# Substitutions in an antibody Fv directed at an acylphosphatase

The target was an acylphosphatase from Planctomycetota.

Target sequence: MERRRVLYAGRVQGVGFRYTAERLAGAYPISGYVKNLADGRVELEAQGMGSDLDAFVDRLGLEMGGKIASATRSDLPVREGESGFEIRY

Starting Fv, numbered sequentially along each chain: VH: EVQLVQSGAEVKKPGASVKVSCKASGYNFTSHFIHWVRQAPGQGLEWIGGIFAGVGKTFYRRKFQGRVTMTADTSTSTVYMELSSLRSEDTAVYYCARFTFLSGIYDYWGQGTLVTVSS VL: DVQVTQSPSSLSASVGDRVTITCRSSESTDYDGDVSLLSWYLHKPGKAPQLLIYEASTLESGVPDRFSGSGSGTDFTLTISSLQPEDFATYYCQQRLGWTFTFGQGTKVEIK

Predicted structure:
Amino acid sequence: MERRRVLYAGRVQGVGFRYTAERLAGAYPISGYVKNLADGRVELEAQGMGSDLDAFVDRLGLEMGGKIASATRSDLPVREGESGFEIRY
Amino acid sequence: EVQLVQSGAEVKKPGASVKVSCKASGYNFTSHFIHWVRQAPGQGLEWIGGIFAGVGKTFYRRKFQGRVTMTADTSTSTVYMELSSLRSEDTAVYYCARFTFLSGIYDYWGQGTLVTVSS
Amino acid sequence: DVQVTQSPSSLSASVGDRVTITCRSSESTDYDGDVSLLSWYLHKPGKAPQLLIYEASTLESGVPDRFSGSGSGTDFTLTISSLQPEDFATYYCQQRLGWTFTFGQGTKVEIK
């Protein structure tokens, strides 16, 4: 069980990124959120088994990769009691 | 353990085609990208393209567009790269590698396949 | 197309020397100065390439800490703080921009 934060830069706001992330997340046993940041980036936090997180991120990359200029990862502590994956505002 | 095992060396004539295989094991084949990178003698590494194995979606470097075809067989966990209309400058070692989108890296590599194009 | 140029193309150095290799891209992958998808690989003849550094400065697991990376925007540096005999190889930077994956031309490091 791991928790990851990914910051996406590029043409990532106003292009259906958060909707796509939420839709794709439903196919994986992961929890977390996706949120637009004031600086134009998208923040994604996801929690689950490492292999599920890797698969989710690659699938999101397949769908949105033409709009992503960079994606940077950092590790976070696991959050107890979190379920579902949601869009935050 | 993740492994990528490629087919053996090939010798081809100009104008022919070559099809190199890359068999994956140790991970969920359908959920990840495999890319192809080559190195011609005395040259650097050159990205050719990639495929997302579960969907079959392909991405080719413009230079190879129209000459390269990548396919995936999910029943054997194998990716194929076919390069047509071969010329002597296509002589190279061809590598498959698993691409990880998050960090933009190739974390596991095949052993390489030498393709020689000669008259 | 994005062009990625390494400098120098080759160098000779002694065991224990500090070695610096630079990589310059024709286009920035940074968004407003953020970290780009720039990686460094080591490649020896007859072997598959080996990842050293990703995201410009993050050291891959199992890679000795004498390797370090820095830079952002269009200018990046790989440093080997104290060259070892096993470091004789060709080094490549590699940049991703969208679905374009560009390797630098390589820097051959020879031990004197």

All structures and binding effects described here, however plausible, were computed rather than measured.

## 1. Heavy-chain F33N

The first round examined heavy-chain F33N, which greatly diminished predicted binding. The phenylalanine had rested against D58 and L62 on a target helix, whereas the variant could not be placed reliably. A small, polar amide was probably a poor replacement for a ring covering the leucine. The starting design remained the baseline.

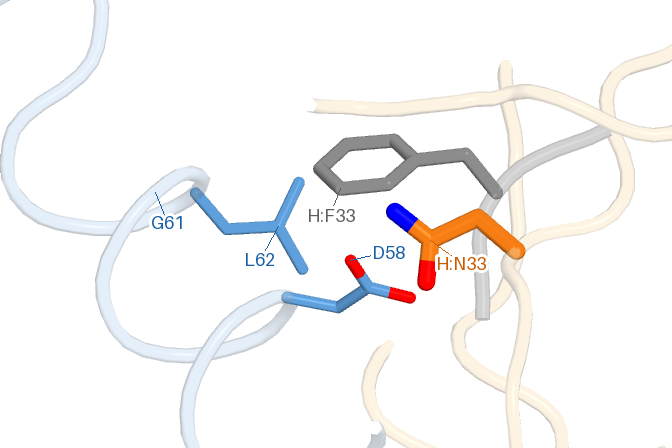
Heavy-chain F33N, with the old side chain in gray, the new one in orange, and target D58, G61 and L62 in blue. Here and below, any dashes link polar atoms that lie close in one sampled model; the description keeps to bonds found in a majority of the models.

## 2. Light-chain D32N

With light-chain D32N, the baseline was outperformed in predicted binding, and the substitution was kept. Neither residue contacted the target steadily, but elsewhere heavy-chain S103 gained a backbone-to-backbone hydrogen bond with target A71. Heavy-chain L102 exchanged target V57 for T72, and light-chain Y31 lost target G10. Removing the charge may have let the loops settle differently, although no direct contact explained the gain.

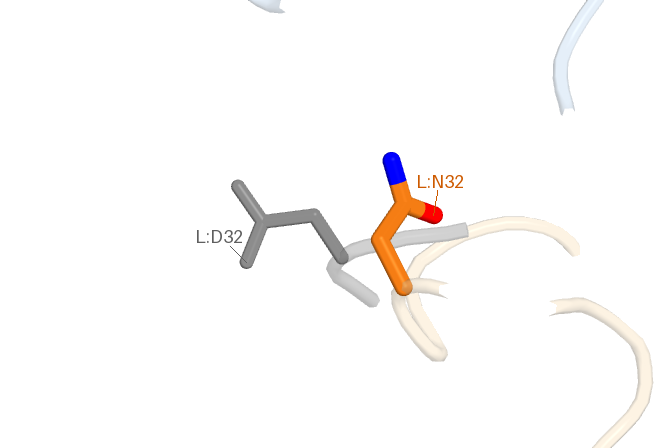
Light-chain D32N, with no target residue near enough to be drawn.

## 3. Heavy-chain T100R/light-chain D30P

The heavy-chain T100R/light-chain D30P variant was predicted to engage the target more strongly than the baseline, which it replaced. Threonine had only grazed target D58, while arginine formed salt bridges with both D54 and D58, despite lying near the target's positive R4. The proline brushed target A69, and heavy-chain H32 gained target A55. Charge pairing with the acidic helix seemed the likeliest benefit, but the substitutions were not separated.

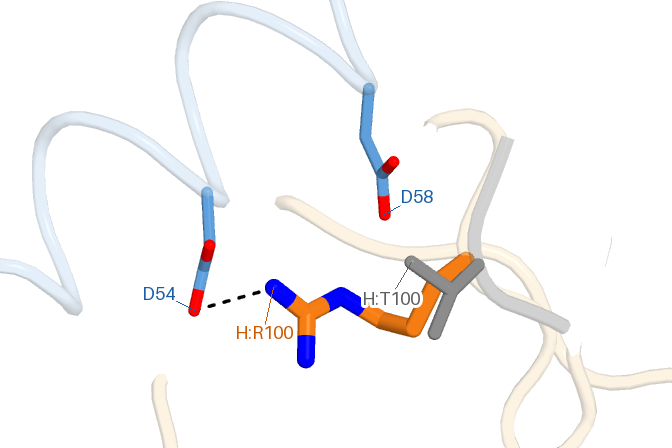
Heavy-chain T100R beside target D54 and D58.

## 4. Heavy-chain F52V/F101I

This round tested heavy-chain F52V/F101I, and modelled binding fell sharply. In the baseline, F52 lay against target D58, R59 and L62, while F101 touched D58, G61, G65, I68 and A71 and hydrogen-bonded to D58 through its backbone. The variant had no dependable binding mode and was dropped. Helical glycines leave a shallow surface that may suit a flat ring, although either substitution could have caused the loss.

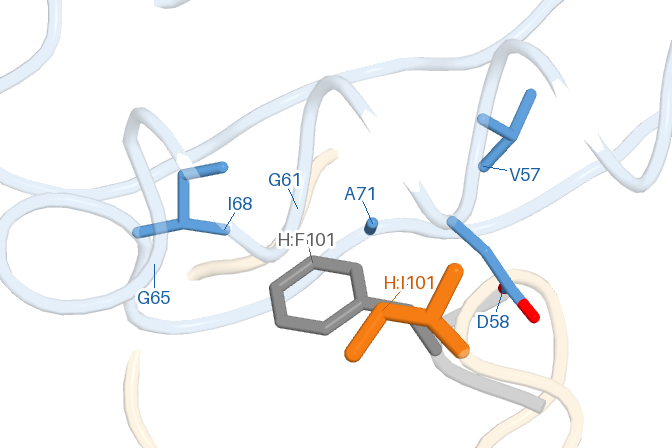
Heavy-chain F101I, overlaid on the baseline pose, with target V57, D58, G61, G65, I68 and A71.

## 5. Heavy-chain V55A/light-chain Y31T

Against heavy-chain V55A/light-chain Y31T, the baseline remained by far the better predicted binder. Valine had packed against target L62, but alanine only skimmed R59 and L62, and threonine lost the tyrosine's contact with target A9. Heavy-chain residues 101–103 also lost contacts with target A71 and T72, including the backbone hydrogen bond. The smaller side chains may thus have loosened the wider interface, in unknown shares.

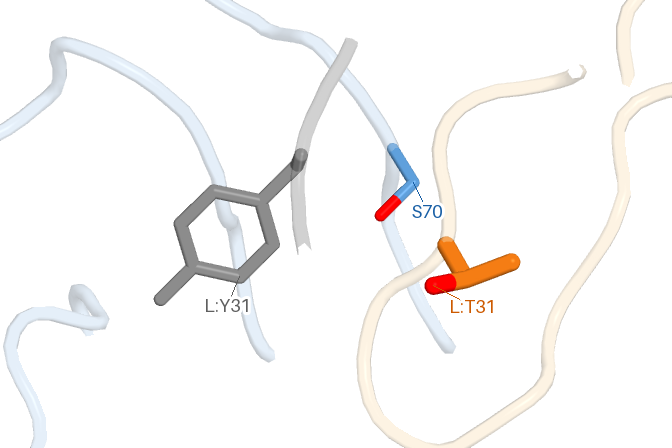
Light-chain Y31T near target S70, with the earlier binder superimposed on the new pose.

## 6. Heavy-chain S31R

The heavy-chain S31R variant bound more strongly than the baseline in the predictions and was carried forward. Arginine kept the serine's contact with target A55, reached Y28 and formed a salt bridge with D52. Its length and charge apparently allowed it to use another carboxylate on the acidic helix.

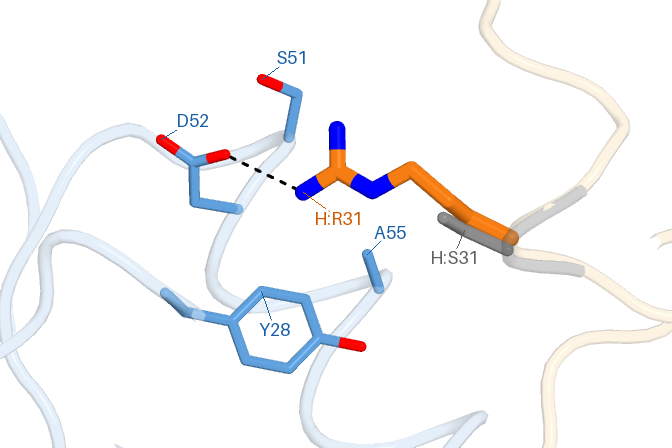
Heavy-chain S31R with target Y28, S51, D52 and A55.

## 7. Heavy-chain F52L

Heavy-chain F52L was examined next, and it severely reduced predicted binding. The ring's packing against target D58, R59 and L62 gave way to an uncertain placement of the Fv, so phenylalanine was retained. Since leucine is also hydrophobic, the site probably depended on the ring's breadth or shape.

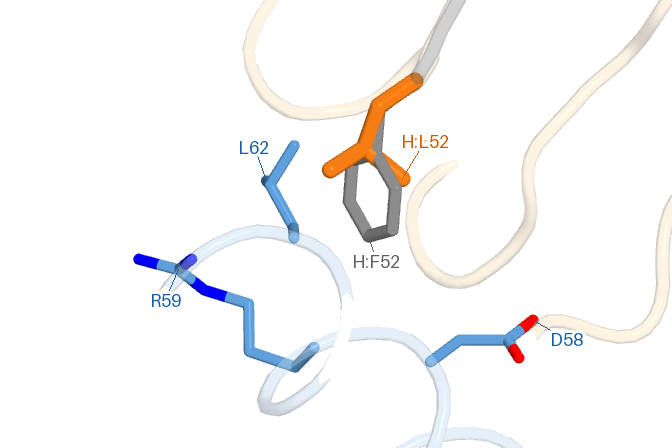
Heavy-chain F52L, overlaid on the baseline pose, with target D58, R59 and L62.

## 8. Heavy-chain L102I/light-chain T29V

Once heavy-chain L102I/light-chain T29V was introduced, the baseline was surpassed in computed binding, and both substitutions were kept. Isoleucine preserved contacts with target strand residues V6, A71, T72 and R73 and added V57 on the helix. Light-chain position 29 made no steady contact in either form, and light-chain Y31 lost a contact with target G10. Isoleucine's branching may have fitted better between helix and sheet, though an indirect contribution from the valine remained possible.

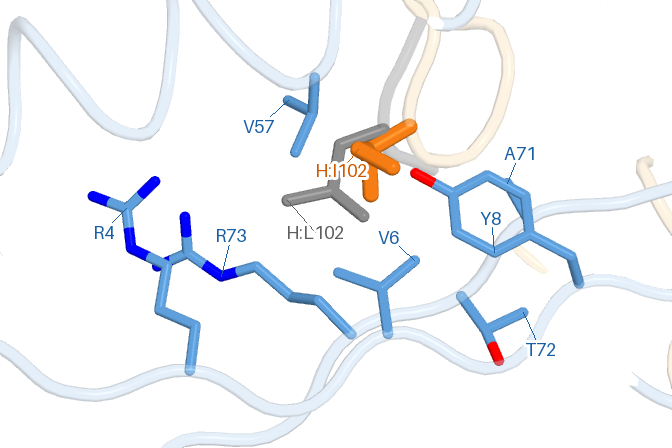
Heavy-chain L102I among target R4, V6, Y8, V57, A71, T72 and R73.

## 9. Heavy-chain S103Y

The heavy-chain S103Y variant was predicted to engage the target far less strongly than the baseline and was discarded. Tyrosine packed against target R73, but the backbone hydrogen bond to A71 disappeared. Although heavy-chain I102 gained target Y8, heavy-chain F101 lost A71 and light-chain L37 lost S70. The bulky ring probably displaced the loop from the strand, showing how a side chain can matter to a backbone interaction.

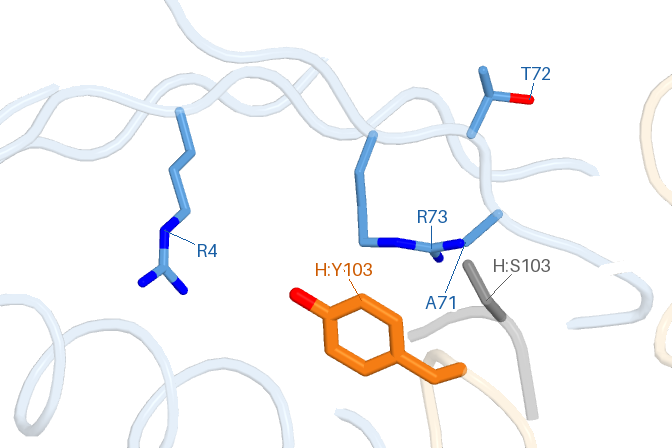
Heavy-chain S103Y with target R4, A71, T72 and R73.

## 10. Light-chain N32Y/W99P

This round examined light-chain N32Y/W99P, which greatly weakened modelled binding and was not adopted. Asparagine had by now come to rest against target A9, whereas tyrosine made only glancing contacts with A9, D39, G40 and R41. Proline lost the tryptophan's packing against target G65. Either loss of close fit could have been responsible.

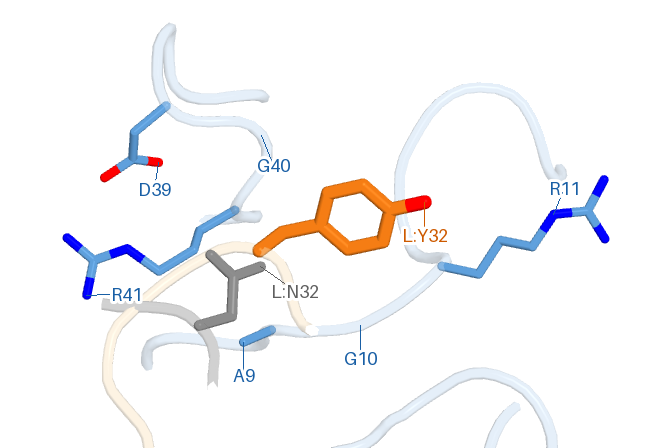
Light-chain N32Y with target A9, G10, R11, D39, G40 and R41.

## 11. Heavy-chain F101W/I102L

Compared with heavy-chain F101W/I102L, the baseline stayed the better predicted binder. Tryptophan kept most of the phenylalanine's contacts, gaining target Y8 but losing A71, and leucine lost A71 and T72. The hydrogen bond from heavy-chain S103 to target A71 also vanished, as did light-chain L37's contact with S70. The larger ring may have pushed the loop off the strand, but its effect could not be separated from the reversion.

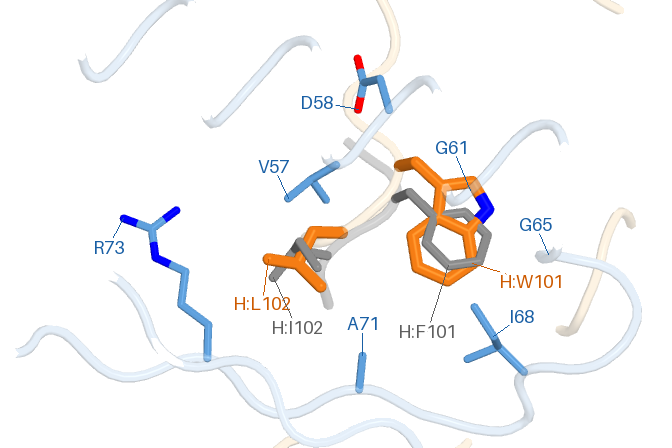
Heavy-chain F101W/I102L with target V57, D58, G61, G65, I68, A71 and R73.

## 12. Light-chain Y31S/L37A

The light-chain Y31S/L37A variant was computed to bind more strongly and became the baseline. Tyrosine no longer had a steady contact, and serine just reached target A9; alanine only grazed target S70, against which leucine had packed. These contacts did not explain the gain, although reduced bulk may have let the loop approach the sheet.

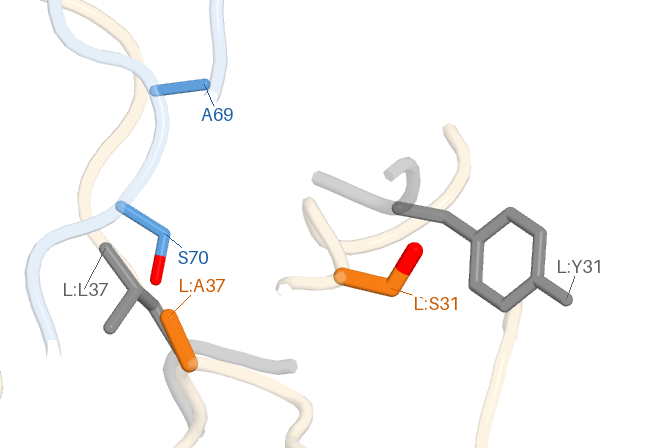
Light-chain Y31S/L37A near target A69 and S70.

## 13. Heavy-chain R31S/I102H

Heavy-chain R31S/I102H was tested here, and it diminished predicted binding, leaving the baseline unchanged. Serine still touched target A55 but gave up the salt bridge to D52. Histidine retained only target R73 among the isoleucine's partners, and light-chain W99 lost target G61. Lost charge pairing and poorer hydrophobic packing could both have contributed.

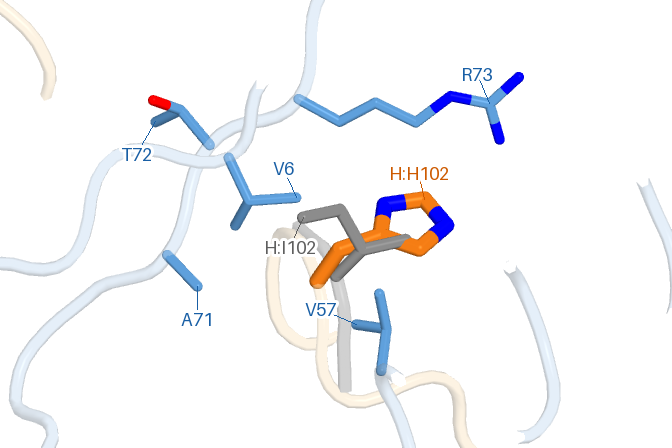
Heavy-chain I102H with target V6, V57, A71, T72 and R73.

## 14. Heavy-chain F101D/light-chain N32D

Set against heavy-chain F101D/light-chain N32D, the baseline was expected to bind far better and was retained. Its light-chain N32 now hydrogen-bonded to target R41 and S70 and to the backbones of L7 and S70, while also touching A9 and T72. No reliable complex emerged for the variant. Aspartate lacks the amide's hydrogen-bond donor, and at heavy-chain position 101 it would put a negative charge near target D58, so both substitutions were plausibly harmful.

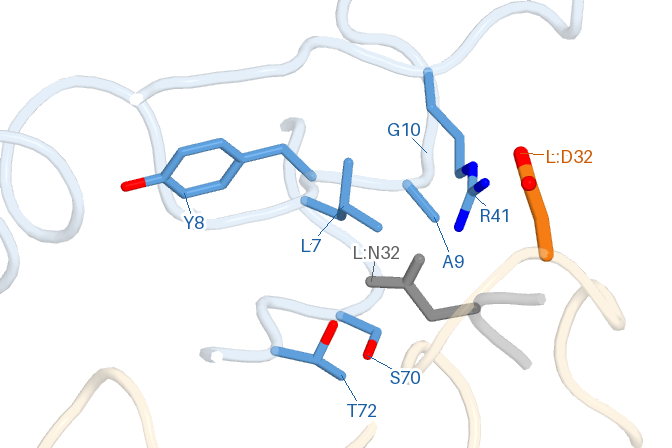
Light-chain N32D, overlaid on the baseline pose, with target L7, Y8, A9, G10, R41, S70 and T72.

## 15. Heavy-chain F101N/light-chain G33K

The heavy-chain F101N/light-chain G33K variant was predicted to engage the target much less strongly than the baseline and was set aside. Its position on the target was uncertain. Asparagine removed the ring covering target G61, G65 and I68, while lysine added bulk and positive charge where glycine had skirted target R41. Either change might have disrupted the fit.

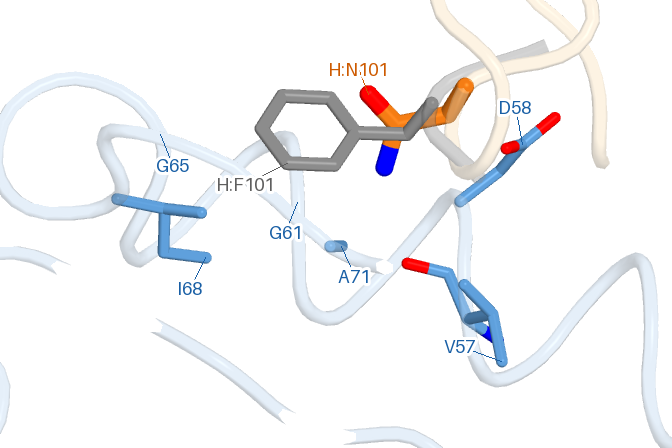
Heavy-chain F101N, overlaid on the baseline pose, with target V57, D58, G61, G65, I68 and A71.

## The resulting design and the target's preferences

The best design arose in round 12 and was predicted to bind far better than the starting Fv. It carried heavy-chain S31R/T100R/L102I and light-chain T29V/D30P/Y31S/D32N/L37A.

Final sequence: VH: EVQLVQSGAEVKKPGASVKVSCKASGYNFTRHFIHWVRQAPGQGLEWIGGIFAGVGKTFYRRKFQGRVTMTADTSTSTVYMELSSLRSEDTAVYYCARFRFISGIYDYWGQGTLVTVSS VL: DVQVTQSPSSLSASVGDRVTITCRSSESVPSNGDVSALSWYLHKPGKAPQLLIYEASTLESGVPDRFSGSGSGTDFTLTISSLQPEDFATYYCQQRLGWTFTFGQGTKVEIK

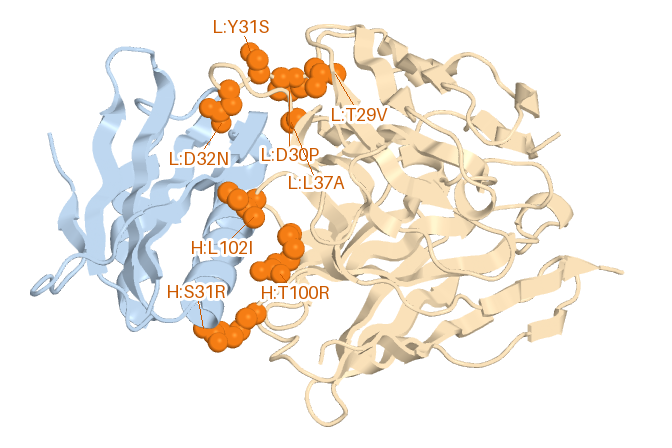
The final complex, with the target in pale blue, the binder in pale orange and side chains differing from the start as orange spheres.

Along the target helix, the predictions favored arginines at heavy-chain positions 31 and 100, facing D52, D54 and D58, and phenylalanines at heavy-chain positions 33, 52 and 101, covering the surface from D58 to G65. Toward the sheet, they favored a branched hydrophobic residue, isoleucine, at heavy-chain 102, a small serine at 103 that allowed backbone pairing with target A71, and a neutral amide at light-chain 32. The preferred design also had small residues at light-chain 31 and 37 and kept heavy-chain V55 and light-chain W99 against the helix.

Single substitutions argued most clearly against removing the rings at heavy-chain 33 or 52, adding bulk at heavy-chain 103, or placing an acid at light-chain 32. Every variant that replaced heavy-chain F101 also had weaker predicted binding, although each carried a second substitution.